# Lecture Notes: Mutations at an Antibody–Target Interface

The target is the Nitrosopumilus output domain-containing protein from an uncultured archaeon.

Target sequence: MLPDINKVKKALVSLALEESLLEIGGSKLLHDVFRILYEKFQSYLPDCYDHPEYLRGVFSELDSGTADVFLESINEKLEEFAYQKPIGEFLLKISKIKCKVI

Starting antibody, heavy chain (HC) and light chain (LC), each numbered sequentially: VH: QVQLPESGPRLVKPSETLSLTCSVSGESITAENTSWTWIRQHPGKGLEWIGNIPNIENTKYSPSLKTRLTISIDTSKNQFYLRLNSATAADTAVYYCARNKGSSSSSSGESRLNAVWGQGTTVTVSS VL: DIVMTQSPLSLPVTPGEPASISCRSSQSLGLSPYSNFVDWYLQKPGQSPQLLIYLVSRRLSGVPDRFSGSGSGTYFTLKISRVEAEDVGVYYCMQATDYGRTFGQGTKVEIK

The predicted pose of the binder on its target:
């Protein structure tokens, strides 16, 4: 049985998202994001790894300052893993998504 | 009003493919912020989630059924499908289709979840 | 797989009295204490299931406020503050993670 390395990367991204939200707005912000993902996409925070477009719904509901801080925090938490191609691609995609939400 | 009648054969022989259709009326199956779901209920037992397609994108399947299971959409017919290969008696159940829809921007910025279920269709897998 | 265990499995009630149903998961798959997602469903006699509460505690539109959900970690509760005759049926909790969704075995609520 091959190890499921994609599950490890998915967990790392999910943890980065979760820790970023808790640091920015505590449990209230985290639960607001859970609600947005569940109501709009029937999906959960780890699903954003395979579906970064779900974060467009999150960014669009946050005020611009909060969304900027969120993106910056995600980049900082995943910086040491960005050399791994799937993580680097994830970071690039969410930056493009955030840039298009005005 | 959205309605989700399920249809398909009521009797399926073991080893054959169980195929069901959910016909969506009252809205487009491509509506934004929706997820289309199959759930089943075994005789004398509880509910089991089969799988879903959030926003008509990548399908999610129950891990225990994944190797036999296909869920698909035909947007031109406004229909949602379940296909379960290699049926066994354990697949005997009432099958429901369901739709969850969120609306985060309709009025006052409130977000609400709306859920609609079909009436269910009984499928028996037997010789 | 996550197993959801409901208690009690049968709950005879007197109208007007409170009722409480618990649901315990075999493990927490969340990466934090806030990532456990539990929904509650009711299947009234002869009807399709209906979602009552999602995300542990959020009621769907149209669900009376006598229904409330709470919990965290591995333990979750649905409470009915004053049971009415229309509340009879089988209640199911469901956990949802990116690994899948699992229903509890059901709690049959009936008027005694």
């Amino acid at each position: 049985m091959l190890p499921d390395i994609n599950k490890v990367k998915k967990a790392l991204v999910s943890l980065a998202l979760e820790e970023s939200l808790l640091e920015i707005g505590g449990s209230k912000l985290l639960h607001d994001v859970f609600r947005i993902l569940y109501e709009k996409f029937q999906s959960y925070l780890p699903d954003c790894y395979d579906h970064p477009e779900y974060l467009r719904g999150v960014f669009s509901e946050l005020d611009s300052g909060t969304a900027d801080v969120f993106l910056e925090s995600i980049n900082e938490k995943l910086e040491e893993f960005a050399y791994q191609k799937p993580i680097g691609e994830f970071l690039l995609k969410i930056s493009k998504i955030k840039c298009k939400v005005i | 009003q959205v309605q989700l009648p399920e249809s398909g054969p009521r009797l399926v022989k073991p080893s054959e493919t169980l195929s069901l259709t959910c016909s969506v009326s009252g809205e487009s199956i491509t509506a934004e912020n929706t997820s289309w779901t199959w759930i089943r209920q075994h005789p004398g037992k509880g509910l089991e989630w089969i799988g879903n397609i959030p926003n008509i994108e990548n399908t999610k399947y129950s891990p225990s059924l994944k190797t036999r299971l296909t869920i698909s959409i035909d947007t031109s017919k406004n229909q949602f499908y379940l296909r379960l290969n290699s049926a066994t008696a354990a697949d005997t159940a009432v099958y429901y289709c369901a739709r969850n829809k969120g609306s985060s921007s309709s009025s006052s910025g409130e977000s609400r979840l709306n859920a609609v279920w079909g009436q269910g269709t009984t499928v028996t897998v037997s010789s | 797989d996550i197993v959801m265990t409901q208690s009690p499995l049968s709950l005879p009630v007197t109208p007007g009295e409170p009722a409480s149903i618990s649901c315990r998961s075999s493990q927490s798959l969340g990466l934090s204490p806030y990532s456990n997602f539990v929904d509650w469903y009711l299947q009234k006699p002869g009807q399709s299931p209906q979602l009552l509460i999602y995300l542990v505690s959020r009621r769907l539109s149209g669900v009376p406020d006598r229904f409330s959900g709470s919990g965290s970690g591995t333990y979750f509760t649905l409470k009915i503050s004053r049971v009415e005759a229309e509340d009879v049926g089988v209640y199911y909790c469901m956990q949802a993670t990116d690994y899948g969704r699992t229903f509890g075995q059901g709690t049959k609520v009936e008027i005694k």

All structures and outcomes here were computed, not measured: the effect of each mutation was inferred from how a structure prediction model scored the interface.

Round 1. For the HC T34Y/LC L55P variant, the predicted binding affinity declined sharply. HC T34, in CDR-H1, had only grazed target K40, while LC L55, in CDR-L2, had sat against target F34 and Y38. With both mutations in place, the model could not position either new side chain with confidence. Proline is smaller than leucine, so lost apolar contact with F34 and Y38 may have contributed. The reference stayed the starting design.

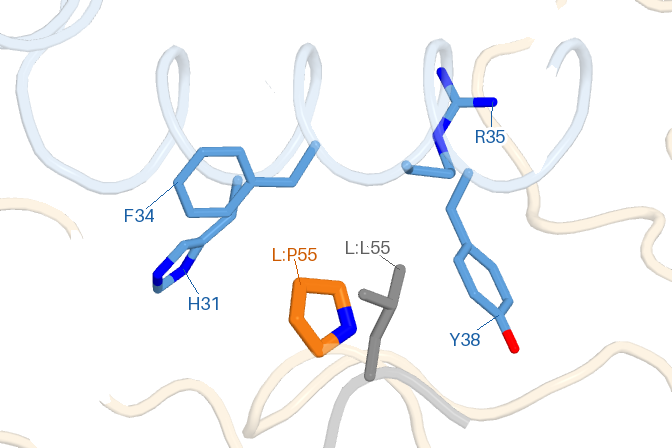
Close-up of LC L55P with target H31, F34, R35 and Y38; the old side chain is gray, the new one orange and the target's residues blue. Throughout, dashed lines are the polar contacts of just the one model drawn; the text goes by what most predictions agree on, which may be fewer bonds.

Round 2. HC P54E/S111G is worth a look, because it was predicted to impair binding to the target. In the reference, P54 in CDR-H2 rested against target F41, and S111 in CDR-H3 hydrogen-bonded to target R35. Neither replacement was placed reliably. A plausible reason is that each gave up what the old residue offered: glutamate is charged where proline was apolar, and glycine has no side chain to bond with. The reference was unchanged.

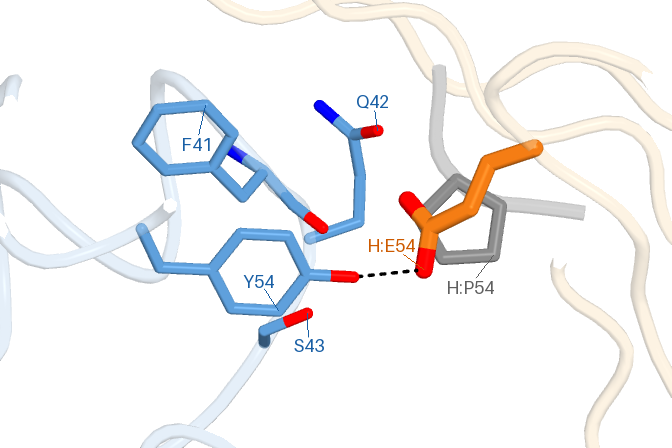
Close-up of HC P54E with target F41, Q42, S43 and Y54.

Round 3. Here's the takeaway for LC F37W/L55H: binding was predicted to deteriorate badly. F37, in CDR-L1, had contacted target F34 and Y44, and L55 had contacted F34 and Y38. The model lost confidence in both positions. Histidine is more polar than leucine, which probably suits this largely aromatic surface less well, though the larger tryptophan at 37 could equally be to blame. Neither mutation was kept.

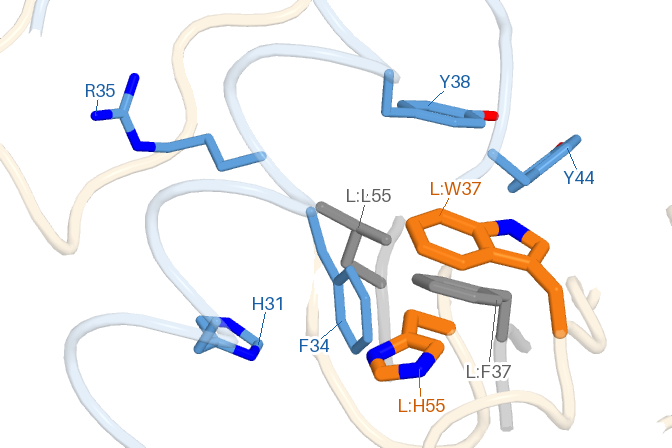
Close-up of LC F37W and L55H with target H31, F34, R35, Y38 and Y44.

Round 4. For the LC L31F/Y34K variant, the binding affinity was predicted to decline. Both positions lie in CDR-L1. L31 had touched target A11 and L15; F31 touched A11 and S14 instead. Y34 had covered target L22, L30 and H31, whereas K34 kept only a hydrogen bond from its own backbone to H31. A charged lysine is likely a poor partner for the two leucines. The reference stood.

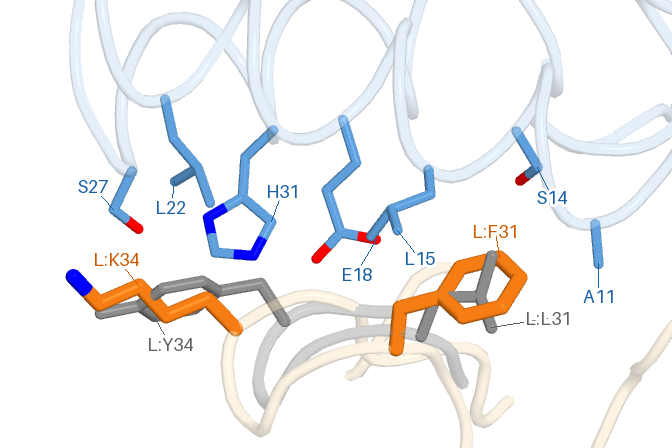
Close-up of LC Y34K and L31F with target A11, S14, L15, E18, L22, S27 and H31.

Round 5. LC S35K/R101E is worth a look, because it was predicted to impair binding to the target severely. S35, in CDR-L1, had lightly met target F34, and R101, in CDR-L3, had lightly met target Q42 and Y44. Neither new residue was placed with confidence. Contacts this slight do not explain so large a fall, although losing the positive charge at 101 may have played a part. The reference did not change.

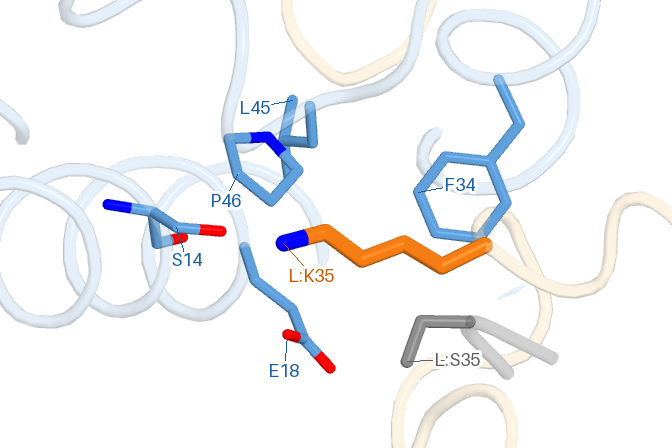
Close-up of LC S35K, with the variant laid onto the earlier design's pose, and target S14, E18, F34, L45 and P46.

Round 6. Here's the takeaway for HC N55V/LC Y54F: binding was predicted to deteriorate. HC N55, in CDR-H2, had brushed target K40 and F41; V55 brushed only K40. LC Y54, a framework residue, had leaned on target Y38 and E39 and hydrogen-bonded to E39. F54 moved to R35 and Y38 without that bond, probably because phenylalanine lacks tyrosine's hydroxyl. LC L31 and L55 also lost contacts, with target L15 and Y38 respectively. The reference was retained.

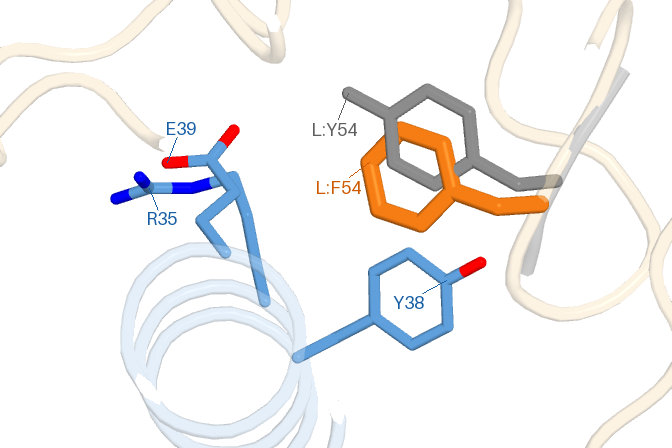
Close-up of LC Y54F with target R35, Y38 and E39.

Round 7. For the HC N58Q/LC R101L variant, the predicted binding affinity declined sharply. HC N58, in CDR-H2, had made slight contact with target H51, and LC R101 had again sat loosely beside Q42 and Y44. Both replacements lacked a trustworthy placement. The old contacts do not account for the size of the loss, though leucine did remove the positive charge at LC 101. The reference remained the starting design.

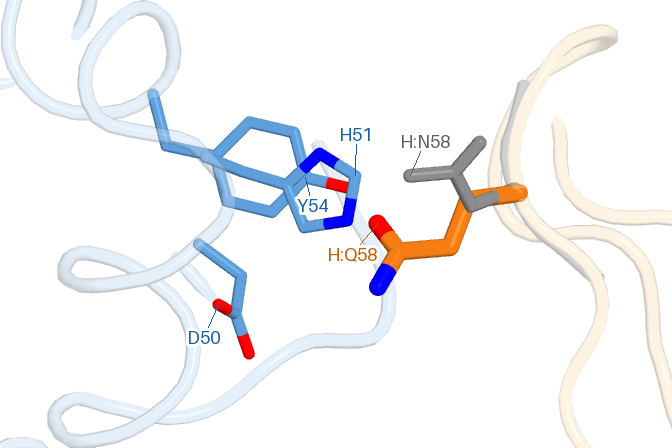
Close-up of HC N58Q, with the variant laid onto the earlier design's pose, and target D50, H51 and Y54.

Round 8. LC T97L/D98Q is worth a look, because it was predicted to improve binding to the target. Both residues are in CDR-L3. T97 had no lasting target contact; L97 settled against target P46, and its backbone hydrogen-bonded to K10. D98 had rested against K10, while Q98 only skimmed K7 and K10. Elsewhere, LC Y54 and L55 gained contacts with target Y44, while HC N100 lost its hydrogen bond to Q42 and LC Y54 lost E39. Leucine's apolar side chain meeting proline may have helped. Both mutations were carried into the new reference.

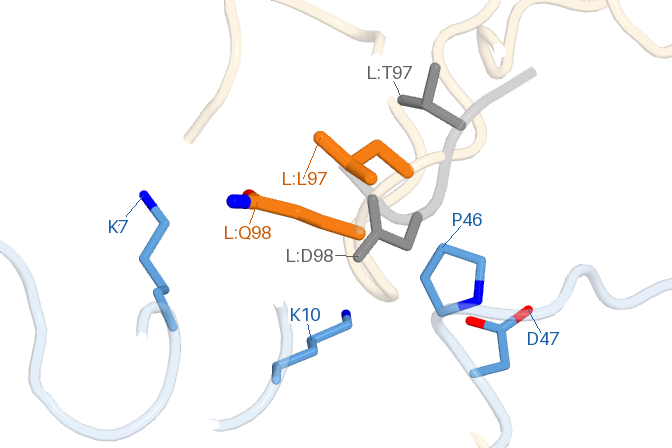
Close-up of LC D98Q and T97L with target K7, K10, P46 and D47.

Round 9. Here's the takeaway for HC I56N/LC P33R: binding was predicted to improve. Neither HC 56, in CDR-H2, nor LC 33, in CDR-L1, had a steady target contact before or after. The differences lay elsewhere: HC E57 now touched target F41 and E53, HC N100 regained its hydrogen bond to Q42, and LC L31 let go of A11. The contacts give no direct explanation for the gain. Both mutations joined the reference.

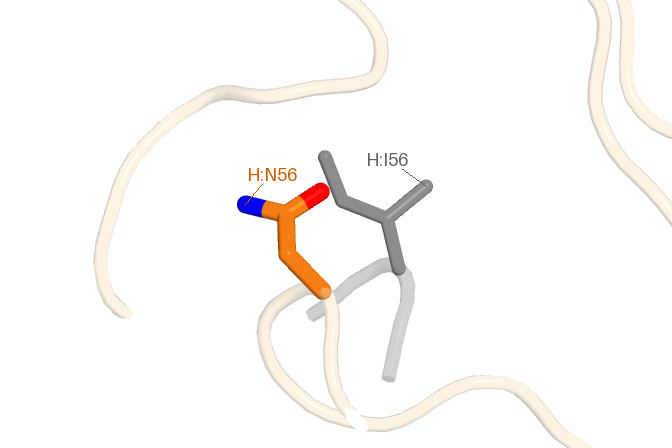
Close-up of HC I56N, with no target residue close enough to be drawn.

Round 10. For the HC N100F/LC S35N variant, the binding affinity was predicted to decline steeply. HC N100, in CDR-H3, had contacted and hydrogen-bonded to target Q42. LC S35 had hydrogen-bonded to target E18 and touched F34. The model was unsure where either replacement went. Asparagine is bulkier than serine and may have crowded the spot beside E18 and F34, but the two mutations cannot be separated. The reference from round 9 stayed.

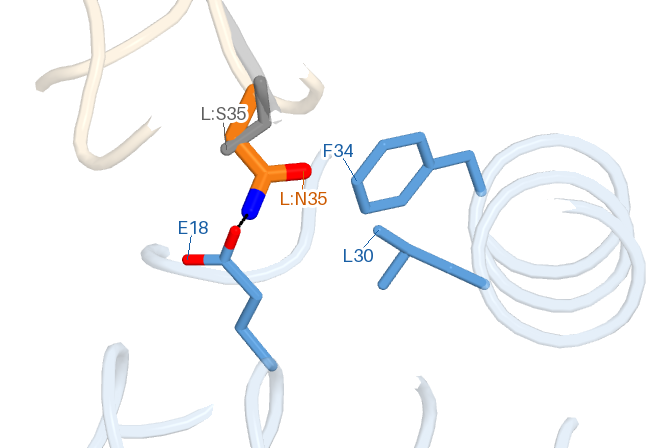
Close-up of LC S35N with target E18, L30 and F34.

Round 11. HC N55H/LC D39G is worth a look, because it was predicted to impair binding to the target by a wide margin. HC N55 had been in contact with target F41. LC D39, in CDR-L1, had touched and hydrogen-bonded to target Y44. Neither position was modelled confidently afterwards. Glycine has no side chain to replace aspartate's contacts, a likely part of the loss, with the effect of histidine unknown. The reference was not updated.

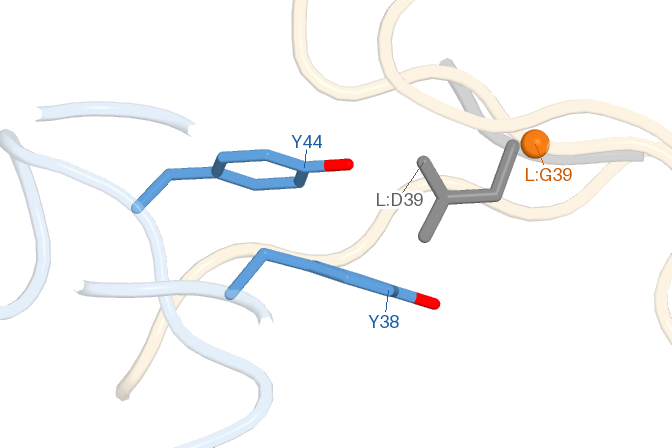
Close-up of LC D39G, with the variant laid onto the earlier design's pose, and target Y38 and Y44.

Round 12. Here's the takeaway for HC P54A/LC L97T: binding was predicted to deteriorate greatly. HC P54 had been lodged against target F41 and Y54; A54 just reached H51. LC T97, the original residue restored, lost both the backbone hydrogen bond to K10 and the contact with P46. The whole pose shifted: HC N33 lost its hydrogen bond to K40, while LC Y34 picked up S27 and L30. Both new side chains offer less apolar surface than the old ones, a probable factor. The reference kept P54 and L97.

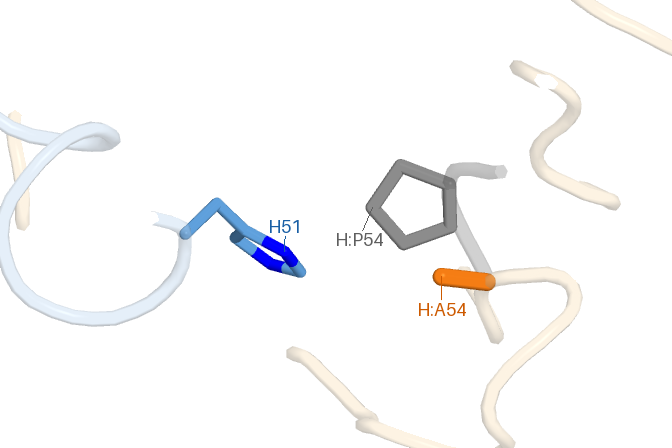
Close-up of HC P54A, with the old binder laid onto the new pose, and target H51.

Round 13. For the LC R58N/R101S variant, the predicted binding affinity declined sharply. R58, in CDR-L2, had contacted and hydrogen-bonded to target H31, and R101 had formed a salt bridge with target D47. The model placed neither new residue with confidence. Serine is uncharged and cannot form that salt bridge, which probably mattered, though R58N may have contributed. The reference held.

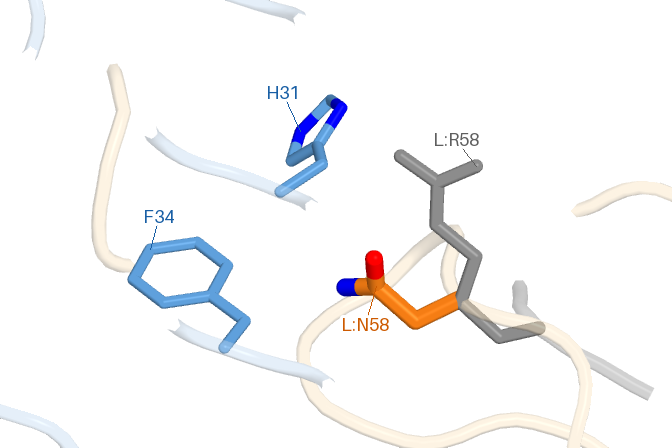
Close-up of LC R58N with target H31 and F34.

Round 14. HC L113N/LC Y99F is worth a look, because it was not predicted to move binding to the target appreciably. HC L113, in CDR-H3, had touched target Y38 and E39; N113 stayed on Y38 and added a hydrogen bond to it. LC Y99, in CDR-L3, had touched and hydrogen-bonded to H51; F99 lost the bond but met both D47 and H51. Some polar contacts vanished elsewhere, including the HC K60 salt bridge with D47. The contacts kept at Y38 and H51 may have offset these losses. With no gain, the reference was left alone.

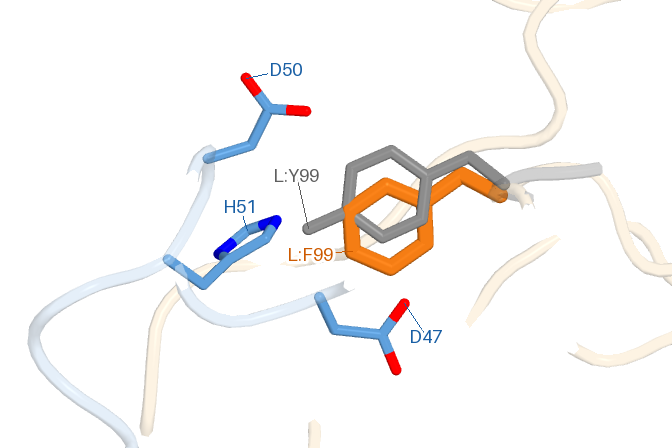
Close-up of LC Y99F with target D47, D50 and H51.

Round 15. Here's the takeaway for LC Y54F/L55I: binding was predicted to deteriorate. Y54 had rested against target Y38 and Y44, but F54 met only R35. I55 kept L55's contacts with F34 and Y44 but not its backbone hydrogen bond to Y44. LC D39 also lost its contact with Y44. Weaker engagement of Y44 is the likeliest reason, and the two mutations share the blame. The reference was again unchanged.

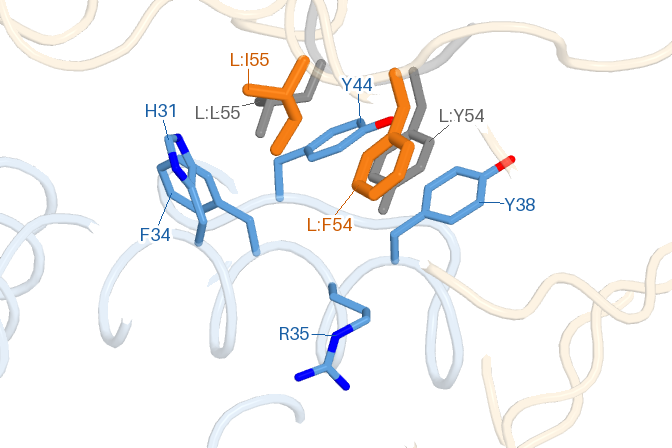
Close-up of LC L55I and Y54F with target H31, F34, R35, Y38 and Y44.

Round 16. For the HC E57D/N100Y variant, the binding affinity was predicted to improve. E57, in CDR-H2, had touched target F41, E53 and Y54 and paired with R56, but it also sat near the like-charged E53. The shorter D57 made no steady contact. Y100 kept touching Q42 without N100's hydrogen bond. HC S35 gained a hydrogen bond to Q42, and the HC K60 side chain gained one to the backbone of F41 while losing its salt bridge with D47. Relief of the repulsion near E53 may have helped. Both mutations entered the reference.

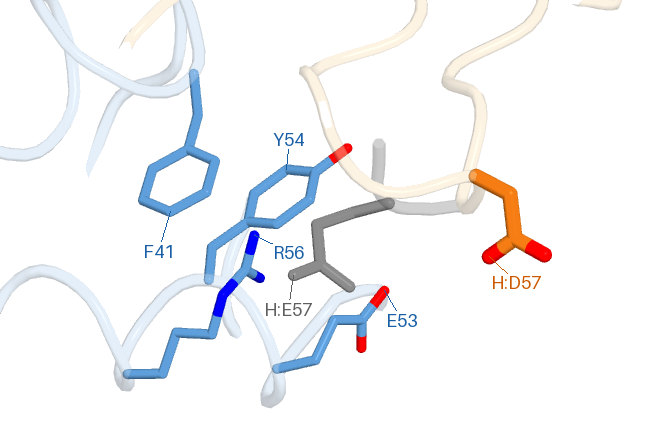
Close-up of HC E57D with target F41, E53, Y54 and R56.

Round 17. HC G102H/LC R58N is worth a look, because it was predicted to impair binding to the target heavily. HC G102, in CDR-H3, had just met target E39; H102 hydrogen-bonded to E39 and also touched K40. LC R58 had brushed H31, and N58 touched nothing steadily. Despite the local gains at 102, the pose shifted and HC N58 lost its contacts with target E53 and Y54. A bulky side chain in place of glycine may have forced the move. The reference from round 16 stood.

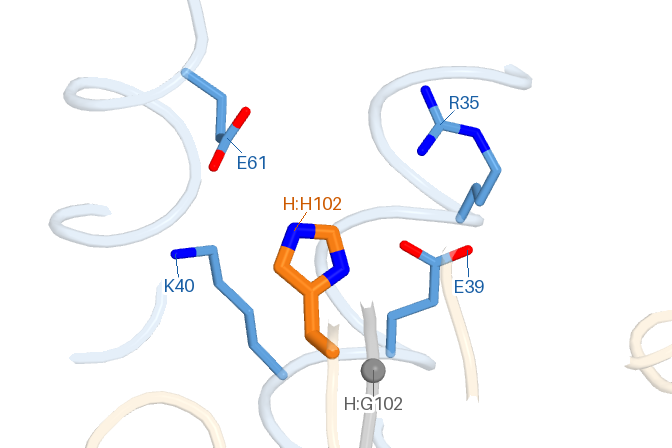
Close-up of HC G102H with target R35, E39, K40 and E61.

The best design overall was therefore the one from round 16, carrying HC I56N/E57D/N100Y and LC P33R/T97L/D98Q. It was predicted to bind far better than the starting antibody.

Final design: VH: QVQLPESGPRLVKPSETLSLTCSVSGESITAENTSWTWIRQHPGKGLEWIGNIPNNDNTKYSPSLKTRLTISIDTSKNQFYLRLNSATAADTAVYYCARYKGSSSSSSGESRLNAVWGQGTTVTVSS VL: DIVMTQSPLSLPVTPGEPASISCRSSQSLGLSRYSNFVDWYLQKPGQSPQLLIYLVSRRLSGVPDRFSGSGSGTYFTLKISRVEAEDVGVYYCMQALQYGRTFGQGTKVEIK

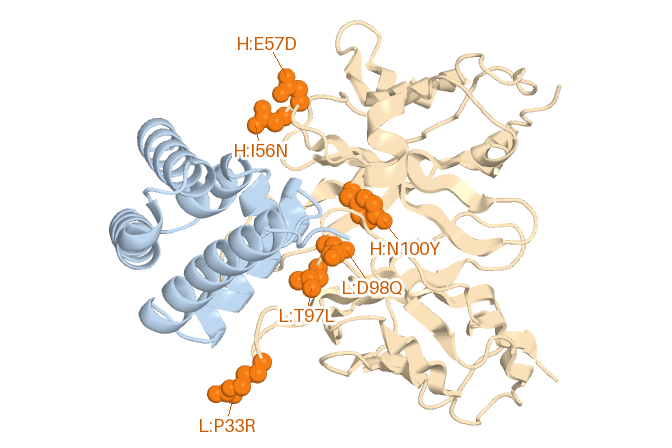
The whole final complex, with the target pale blue, the binder pale orange and the side chains that differ from the start shown as orange spheres.

What this target wants from a binder

The predictions favor a light chain that covers the aromatic patch of target F34, Y38 and Y44. LC F37, Y54 and L55 do this in the final model, and each mutation tried there came out worse, always alongside another. An aromatic side chain at 37, tyrosine at 54 and leucine at 55 are the safest choices. LC S35 appears to need a small polar residue beside E18 and F34, and LC D39 a side chain that can hydrogen-bond to Y38 and Y44.

LC R101 should probably stay positively charged to pair with D47: acidic, apolar and small polar replacements all ranked far worse, though never alone. Leucine at LC 97 looks useful near K10 and P46.

On the heavy chain, the predictions favor proline at 54 against F41 and Y54, asparagine at 58 near E53 and Y54, and lysine at 60 near F41, S43 and D47. Position 100 accepted tyrosine against Q42, while phenylalanine arrived with a large loss that LC S35N may have caused. HC L113 and LC Y99 seem more forgiving, since they changed together at little cost.

What to avoid, on this evidence, is charge against the apolar and aromatic surfaces, bulk at LC 35 or HC 102, and the loss of side chains that hydrogen-bond or pair with the target. Because every round changed two residues, each of these lessons is best tested again with single mutations.